Engineer: The target is a type II toxin-antitoxin system RelE/ParE family toxin from the DPANN group: MPYKVFFTHTFEKKLAKSEKSFQIRVDKILDRLMENPFTGKPLDVPWFREKKLGKQRIYFLVYEELKSVYLVNLSEKKDQQAIINSIRLLLDIYKKEIKELLKKKI

The starting nanobody, numbered sequentially along its chain, is: QVQLVESGGGLVQAGGSLRLSCGASGTTFRLDVMGWYRQASGKQRELVASISYVGSTNYADSVKGRFTISRDNAKNTVYLQMNSLKPEDTAVYYCKAEYNYTLDDREYWGQGTQVTVSS

Here is the predicted structure of the unmutated complex.
Amino acid sequence: MPYKVFFTHTFEKKLAKSEKSFQIRVDKILDRLMENPFTGKPLDVPWFREKKLGKQRIYFLVYEELKSVYLVNLSEKKDQQAIINSIRLLLDIYKKEIKELLKKKI
Amino acid sequence: QVQLVESGGGLVQAGGSLRLSCGASGTTFRLDVMGWYRQASGKQRELVASISYVGSTNYADSVKGRFTISRDNAKNTVYLQMNSLKPEDTAVYYCKAEYNYTLDDREYWGQGTQVTVSS
Repeated sequence: MPYKVFFTHTFEKKLAKSEKSFQIRVDKILDRLMENPFTGKPLDVPWFREKKLGKQRIYFLVYEELKSVYLVNLSEKKDQQAIINSIRLLLDIYKKEIKELLKKKI
Repeated sequence: QVQLVESGGGLVQAGGSLRLSCGASGTTFRLDVMGWYRQASGKQRELVASISYVGSTNYADSVKGRFTISRDNAKNTVYLQMNSLKPEDTAVYYCKAEYNYTLDDREYWGQGTQVTVSS
């Protein structure tokens, strides 16, 4: 069973402002994430990952027990550490959001 | 803004075939579920067929074996092949698409295309 993929509002907002070529790259990577989300580089733990797509990085959380992937942010390399730090502060909120997303879909 | 445009409706004799198309434009990102609903005069709108981005389909019992839904993800287009048409299939057919990636779910509807099956 493939993974379900979701976006935070932050990710969606940043994606909408990005170049069309980057939007297309993100669209293509969704298929890979649905099939196997353990791609890219782990950040501390296996379920918190980044993937480089050109000049940008996407940051995502893998909830294996929920068969879900949450794309939470994106940035250029220069902002990487600040974004990683902010994500770590929001982990409980993201978990709550993904559970709400799954309940709403069914 | 996302727009859905249906085409392919018309008048056909019973036993005939039609192919409906629905193209989506104005999307930043791919749509999740796309499908077809129909509404006959004086009746409630009902699901005919739906298809997810990955190809999972759902059909109303009344159309199983006669109708086939498909999609072309590169063109953001969904199709409904309608075979062995019956007068009971006469209705306005509406395209629906869903964007289900965030807490702020969105759905979009076309304006509809008339299908009339004469006996």

Analyst: All structures and binding effects discussed here are computed predictions, not measurements.

Engineer: The first trial changes the binder's Y to R at position 53 in CDR2, plus Y to G at 99, L to P at 103 and D to E at 104 in CDR3. What happens?

Analyst: It ranks far lower and has no reliable pose. In the starting design, which remains the parent, Y99 hydrogen-bonds to target E12, and L103 rests against target E97, E100 and L101. Glycine removes the tyrosine side chain and proline constrains the backbone, so either could unsettle CDR3.

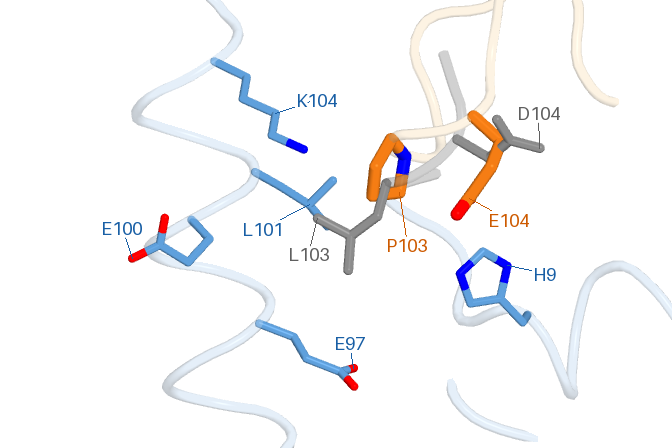
L to P at 103 and D to E at 104 near target H9, E97 and L101, with old side chains gray, new ones orange and target residues blue. Only one of the repeated predictions is pictured each time, with dashes for its possible hydrogen bonds; the text follows the consensus of the predictions, so the two can differ.

Engineer: What about F to G at position 29 and R to S at 30 in CDR1, with V to S at 54 and R to G at 106?

Analyst: The predicted effect is strongly negative. The parent's F29 nestles among target F7, L15, V26, D27 and L30, while R30 forms salt bridges with target D27 and D31, and R106 with target E12. Stripping away both hydrophobic bulk and charge may be why no convincing pose remains.

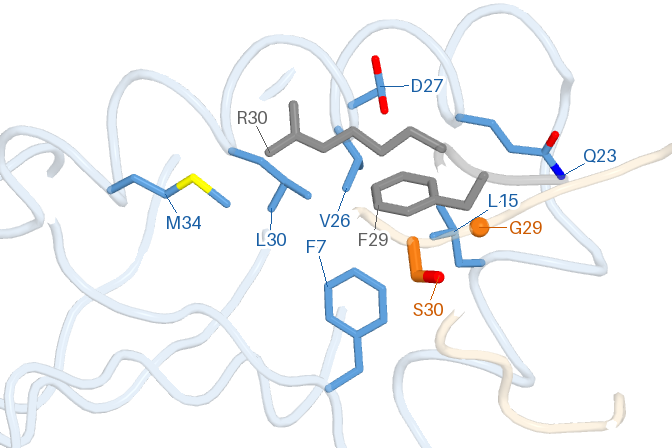
F to G at 29 and R to S at 30, overlaid near target F7, L15 and D27.

Engineer: And T to V at position 102 with R to A at 106?

Analyst: That is expected to reduce affinity sharply. Binder T102 lies against target F7 and E12, and R106 pairs with that same glutamate. Both changes remove polar groups near an acid, but the new placement is uncertain and neither change is isolated.

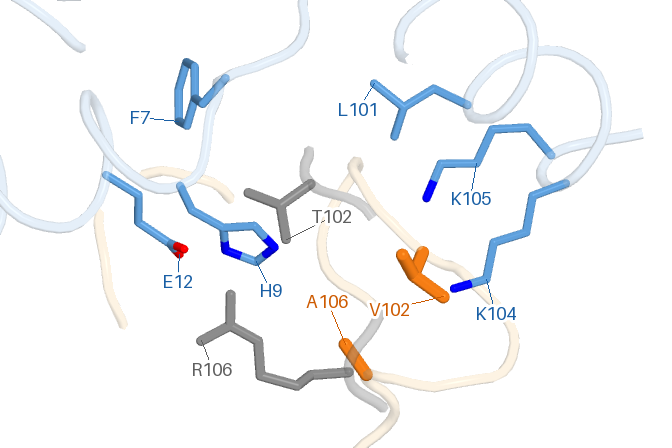
T to V at 102 and R to A at 106, overlaid near target F7 and E12.

Engineer: Next is R to K at positions 30 and 106, with L to F at 103.

Analyst: It ranks far below the parent, with no dependable pose. Lysine keeps the charge facing target D27, D31 and E12, so arginine's geometry may matter, or phenylalanine may fit poorly against the helix carrying target L101.

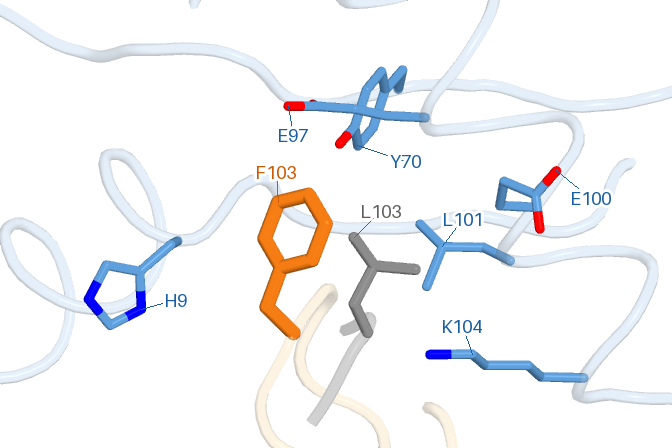
L to F at 103 beside target E97, E100 and L101.

Engineer: How about T to V at position 28 and D to W at 32, both in CDR1?

Analyst: This pair is expected to enhance affinity, and the variant becomes the parent. The binder shifts: where T28 touched target Q23, V28 meets target F7 and L30, plausible partners for a nonpolar side chain. Binder L31 gains target V5, while F29 loses target F7, L15 and V26. Position 32 has no consistent contact before or after, so its contribution is unclear.

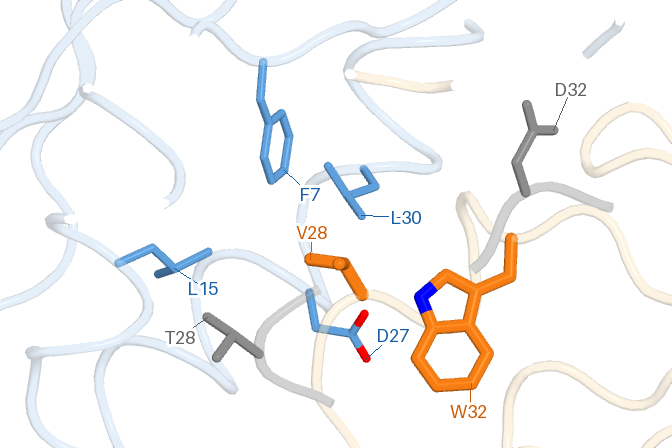
T to V at 28 and D to W at 32, overlaid with target F7, L15, D27 and L30.

Engineer: What comes of L to M at position 31, T to Q at 102 and L to R at 103?

Analyst: The predicted effect is heavily negative, and the pose is unresolved. Binder L31 covers target V5, F7 and L30, T102 touches target F7, and L103 leans on the helix around target L101. Longer or more polar side chains may disrupt this packing.

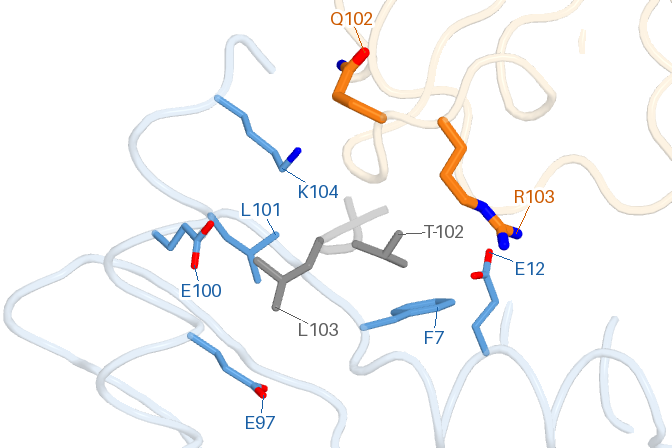
L to R at 103 and T to Q at 102, overlaid near target F7, E97 and L101.

Engineer: Then F to I at position 29, L to I at 31, V to D at 54 and R to Q at 106?

Analyst: It ranks higher, and all four changes carry forward. The pose moves again. F29 had only grazed target D27, whereas I29 fits among target F7, L15, Q23, V26 and D27, and V28 moves to target Q23 and I24. Position 31 loses its contacts, 54 still has no steady partner, and Q106 touches target E12 without the salt bridge. Filling the hydrophobic patch from position 29 plausibly outweighs the losses, though no change is isolated.

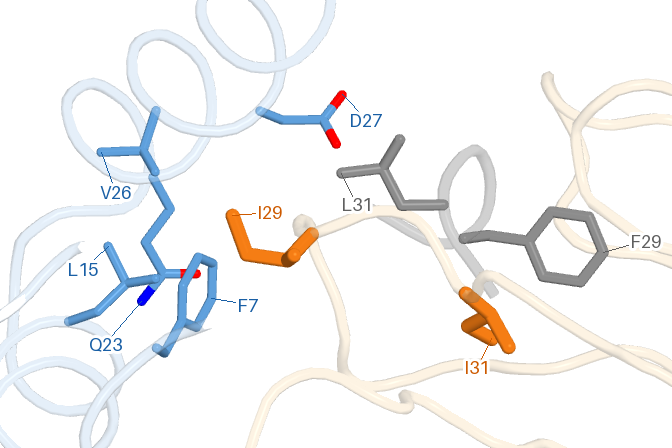
F to I at 29 and L to I at 31, overlaid near target F7, L15 and V26.

Engineer: What about I to F at position 29 with R to E at 30?

Analyst: A large drop in affinity is predicted, without a trustworthy pose. Glutamate would put negative charge beside target D27 and D31, which R30 complements. The phenyl ring may also fit this arrangement less well than I29.

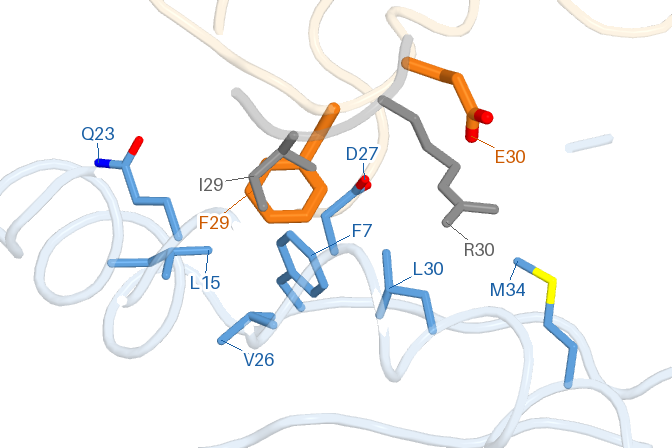
I to F at 29 and R to E at 30 beside target F7, V26 and D27.

Engineer: Take R to Q at position 30, W to H at 32, Y to D at 101 and T to I at 102.

Analyst: That ranks much lower and cannot be placed reliably. Binder Y101 makes a backbone hydrogen bond with target strand residue F7 and contacts target F7 and L30, a greasy setting for aspartate. Glutamine cannot keep R30's salt bridges. The contacts of W32 with target M34, and of T102 with target F7 and E12, may suffer too.

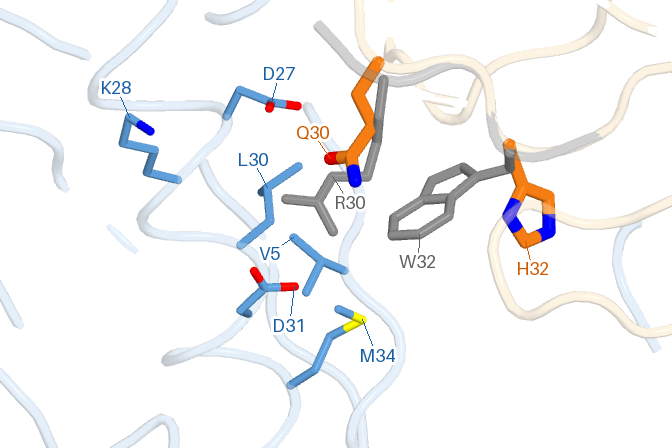
R to Q at 30 and W to H at 32, overlaid near target D27, D31 and M34.

Engineer: And R to L at position 30, Y to W at 101, L to D at 103 and D to E at 105?

Analyst: The predicted effect is strongly negative, with no clear binding mode. Leucine removes R30's charge, and D103 would face target E97 and E100, probably repelling them. Enlarging Y101, or lengthening D105 in its salt bridge with target K105, could add strain.

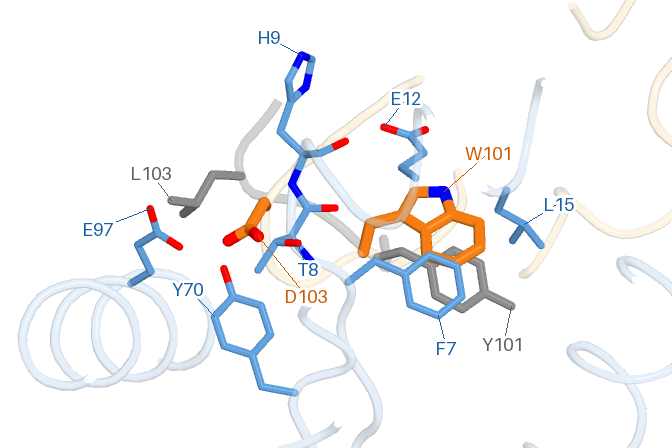
Y to W at 101 and L to D at 103, overlaid near target F7, E12 and E97.

Engineer: How do N to W at position 100 and Y to V at 101 fare?

Analyst: They are expected to reduce affinity greatly. Binder N100 sits against target K105, where tryptophan may be too bulky, and valine lacks Y101's reach across target F7 and L30. With no settled pose, both explanations are tentative.

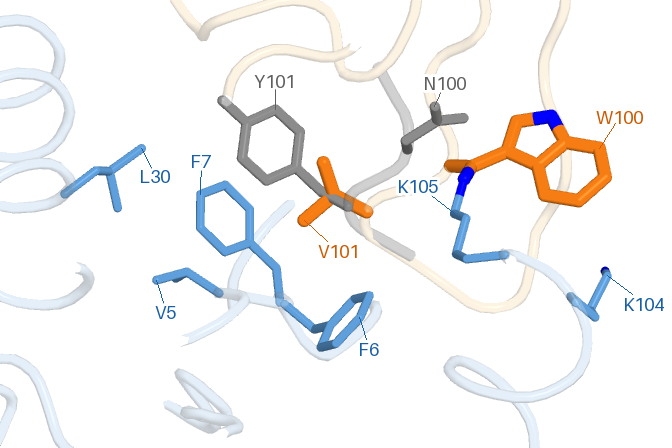
N to W at 100 and Y to V at 101 beside target F7, L30 and K105.

Engineer: What about V to A at position 28 and L to I at 103?

Analyst: The variant ranks far lower, and its placement is doubtful. Alanine offers target Q23 and I24 less surface, and isoleucine presents a different shape to target E97, E100 and L101. The contacts hardly explain so large a loss.

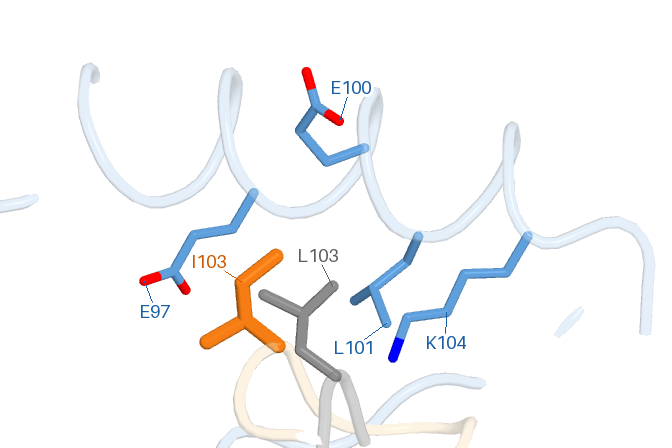
L to I at 103 beside target E97, E100 and L101.

Engineer: Next are I to V at position 29, R to G at 30, Y to V at 101 and Q to E at 106.

Analyst: Predicted affinity falls steeply, and no firm pose emerges. Binder I29 and Y101 both shrink around target F7, R30's salt bridges go, and E106 would bring a like charge toward target E12. Any of these could contribute.

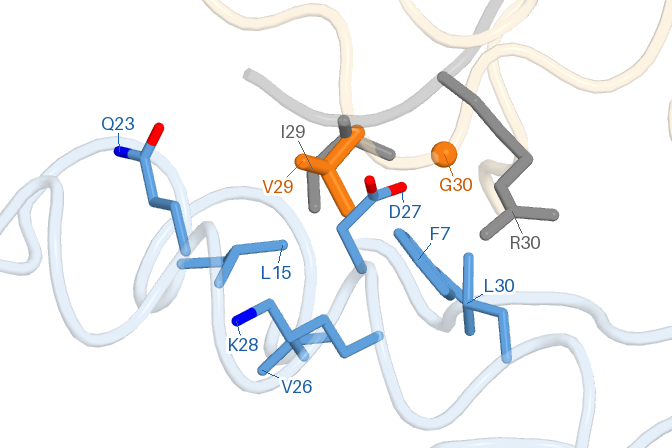
I to V at 29 and R to G at 30 beside target F7, L15 and D27.

Engineer: And V to K at position 28, I to V at 29 and Q to H at 106?

Analyst: This also ranks far lower, with an uncertain pose. Lysine may suit the spot by target Q23 and I24 poorly, and V29 may underfill the patch around target L15. Histidine's effect beside target E12 is unclear.

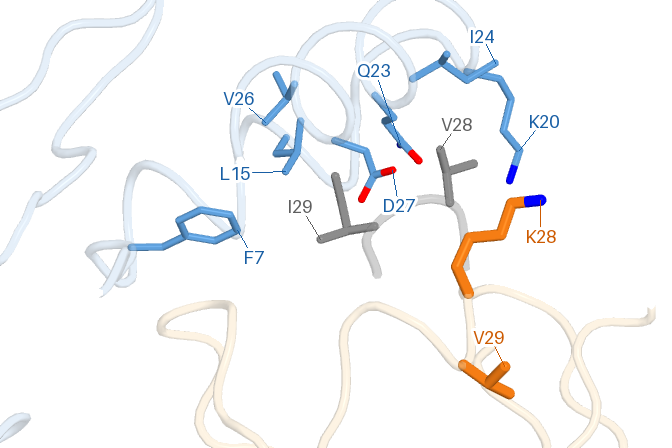
V to K at 28 and I to V at 29, overlaid near target L15, K20 and I24.

Engineer: What happens with S to P at position 52 and D to W at 54 in CDR2, plus D to E at 104?

Analyst: The predicted effect is positive, making this the parent. D54 had no lasting contact, but W54 lies against target P2 and K4. Binder W32 leaves target M34 for target K4 and F6, and hydrogen-bonds to the backbone of target V5. D104 had hydrogen-bonded to target H9 while close to the like-charged target E12; E104 only brushes target H9 and K105. Position 52 stays off the interface. Added aromatic packing and eased repulsion may both help.

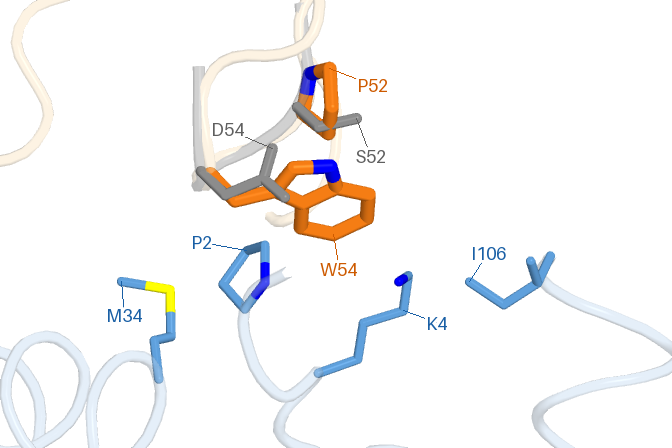
D to W at 54 and S to P at 52, overlaid near target P2, K4 and M34.

Engineer: Then Y to R at position 99, T to Q at 102 and L to M at 103?

Analyst: It ranks much lower and lacks a credible pose. Arginine could in principle pair with target E12, but it replaces Y99's ring and hydrogen bond there. The longer Q102 and more flexible M103 may also fit poorly against target F7 and L101, respectively.

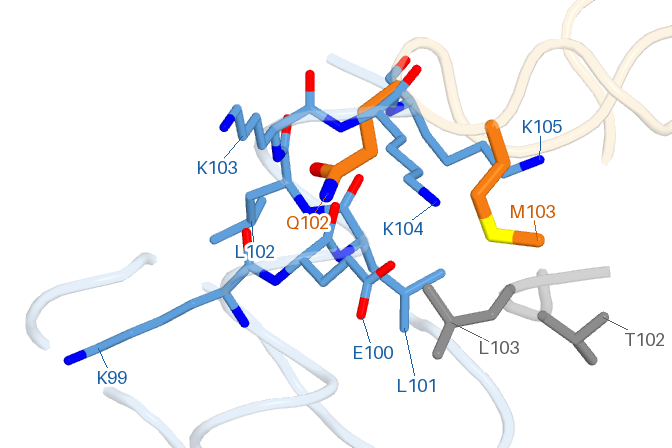
L to M at 103 and T to Q at 102, overlaid near target E100, L101 and K104.

Engineer: How about R to I at position 30, W to F at 32 and E to Q at 104?

Analyst: These are expected to reduce affinity severely, and the pose is undetermined. Isoleucine cannot form salt bridges with target D27 and D31, and phenylalanine lacks the ring NH that W32 offers the backbone of target V5. Binder E104 makes little contact, so it seems a less likely cause.

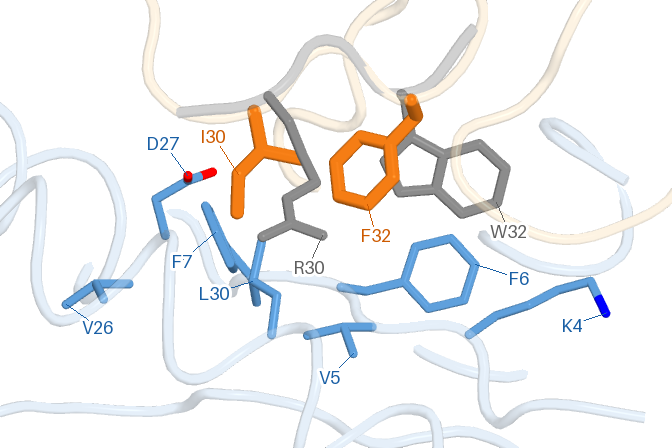
R to I at 30 and W to F at 32, overlaid near target V5, F6 and D27.

Engineer: And Y to R at position 53 with Y to N at 99?

Analyst: The predicted effect is strongly negative. Binder Y53 hydrogen-bonds to the backbone of target V5 and touches target M34, whereas R53 forms a salt bridge with target D31. N99 keeps a hydrogen bond to target E12 but loses the packing. The binder shifts and I29 loses target F7 and V26, suggesting that the new contacts do not repay those surrendered.

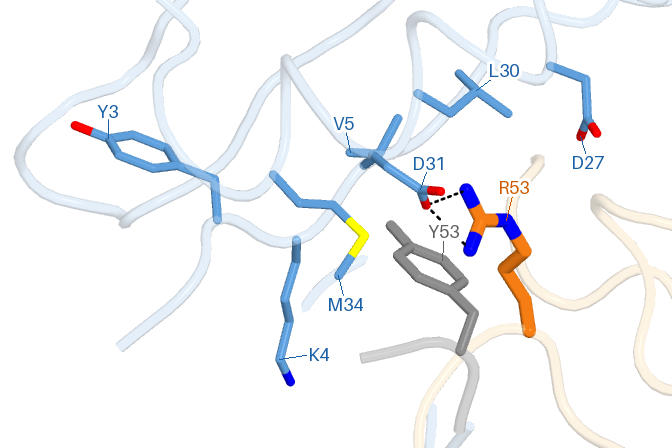
Y to R at 53 beside target V5, D31 and M34.

Engineer: What about V to T at position 28 and I to F at 29?

Analyst: Restoring these starting residues ranks far lower. In a shifted pose, T28 hydrogen-bonds to target Q23 in place of V28's packing, and F29 holds none of I29's contacts with target F7, L15, V26 and D27. Phenylalanine occupies that patch in the starting design, so its fit appears to depend on the surrounding residues.

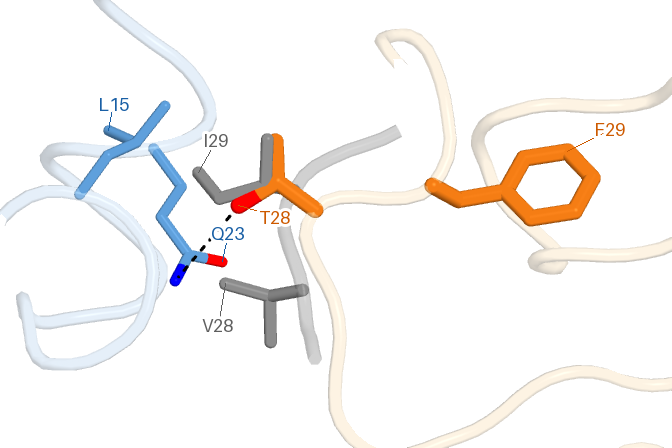
V to T at 28 and I to F at 29, overlaid near target L15 and Q23.

Engineer: Which design is best overall?

Analyst: The parent that gained P52, W54 and E104, which also carries V28, I29, I31, W32 and Q106. It ranks far above the start and has a confidently predicted interface. Its sequence is: QVQLVESGGGLVQAGGSLRLSCGASGTVIRIWVMGWYRQASGKQRELVASIPYWGSTNYADSVKGRFTISRDNAKNTVYLQMNSLKPEDTAVYYCKAEYNYTLEDQEYWGQGTQVTVSS

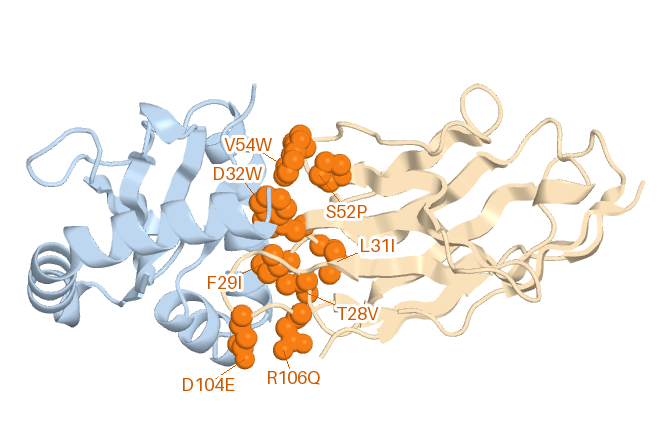
The whole final complex, with the target pale blue, the binder pale orange and side chains that differ from the start as orange spheres.

Engineer: What does this target want from a binder?

Analyst: In CDR1, the predictions favor branched hydrophobic residues followed by arginine: V28 against target Q23 and I24, I29 among target F7, L15 and V26, and R30 pairing with target D27 and D31. Along the target's N-terminal stretch they favor aromatics, with W32 and Y53 hydrogen-bonding to the backbone of target V5, and W54 covering target P2 and K4.

In CDR3, they favor keeping Y99 at target E12, Y101 and the small T102 at target F7, L103 against the helix around target L101, and N100 and the acidic D105 at target K105.

They disfavor variants that shrink the hydrophobic side chains, put acids opposite the target's acids, or give up aromatic packing for a salt bridge. Every variant replacing R30 or L103 ranks far lower, even with a similar residue. Because the changes always come in groups, each single-position preference remains an inference.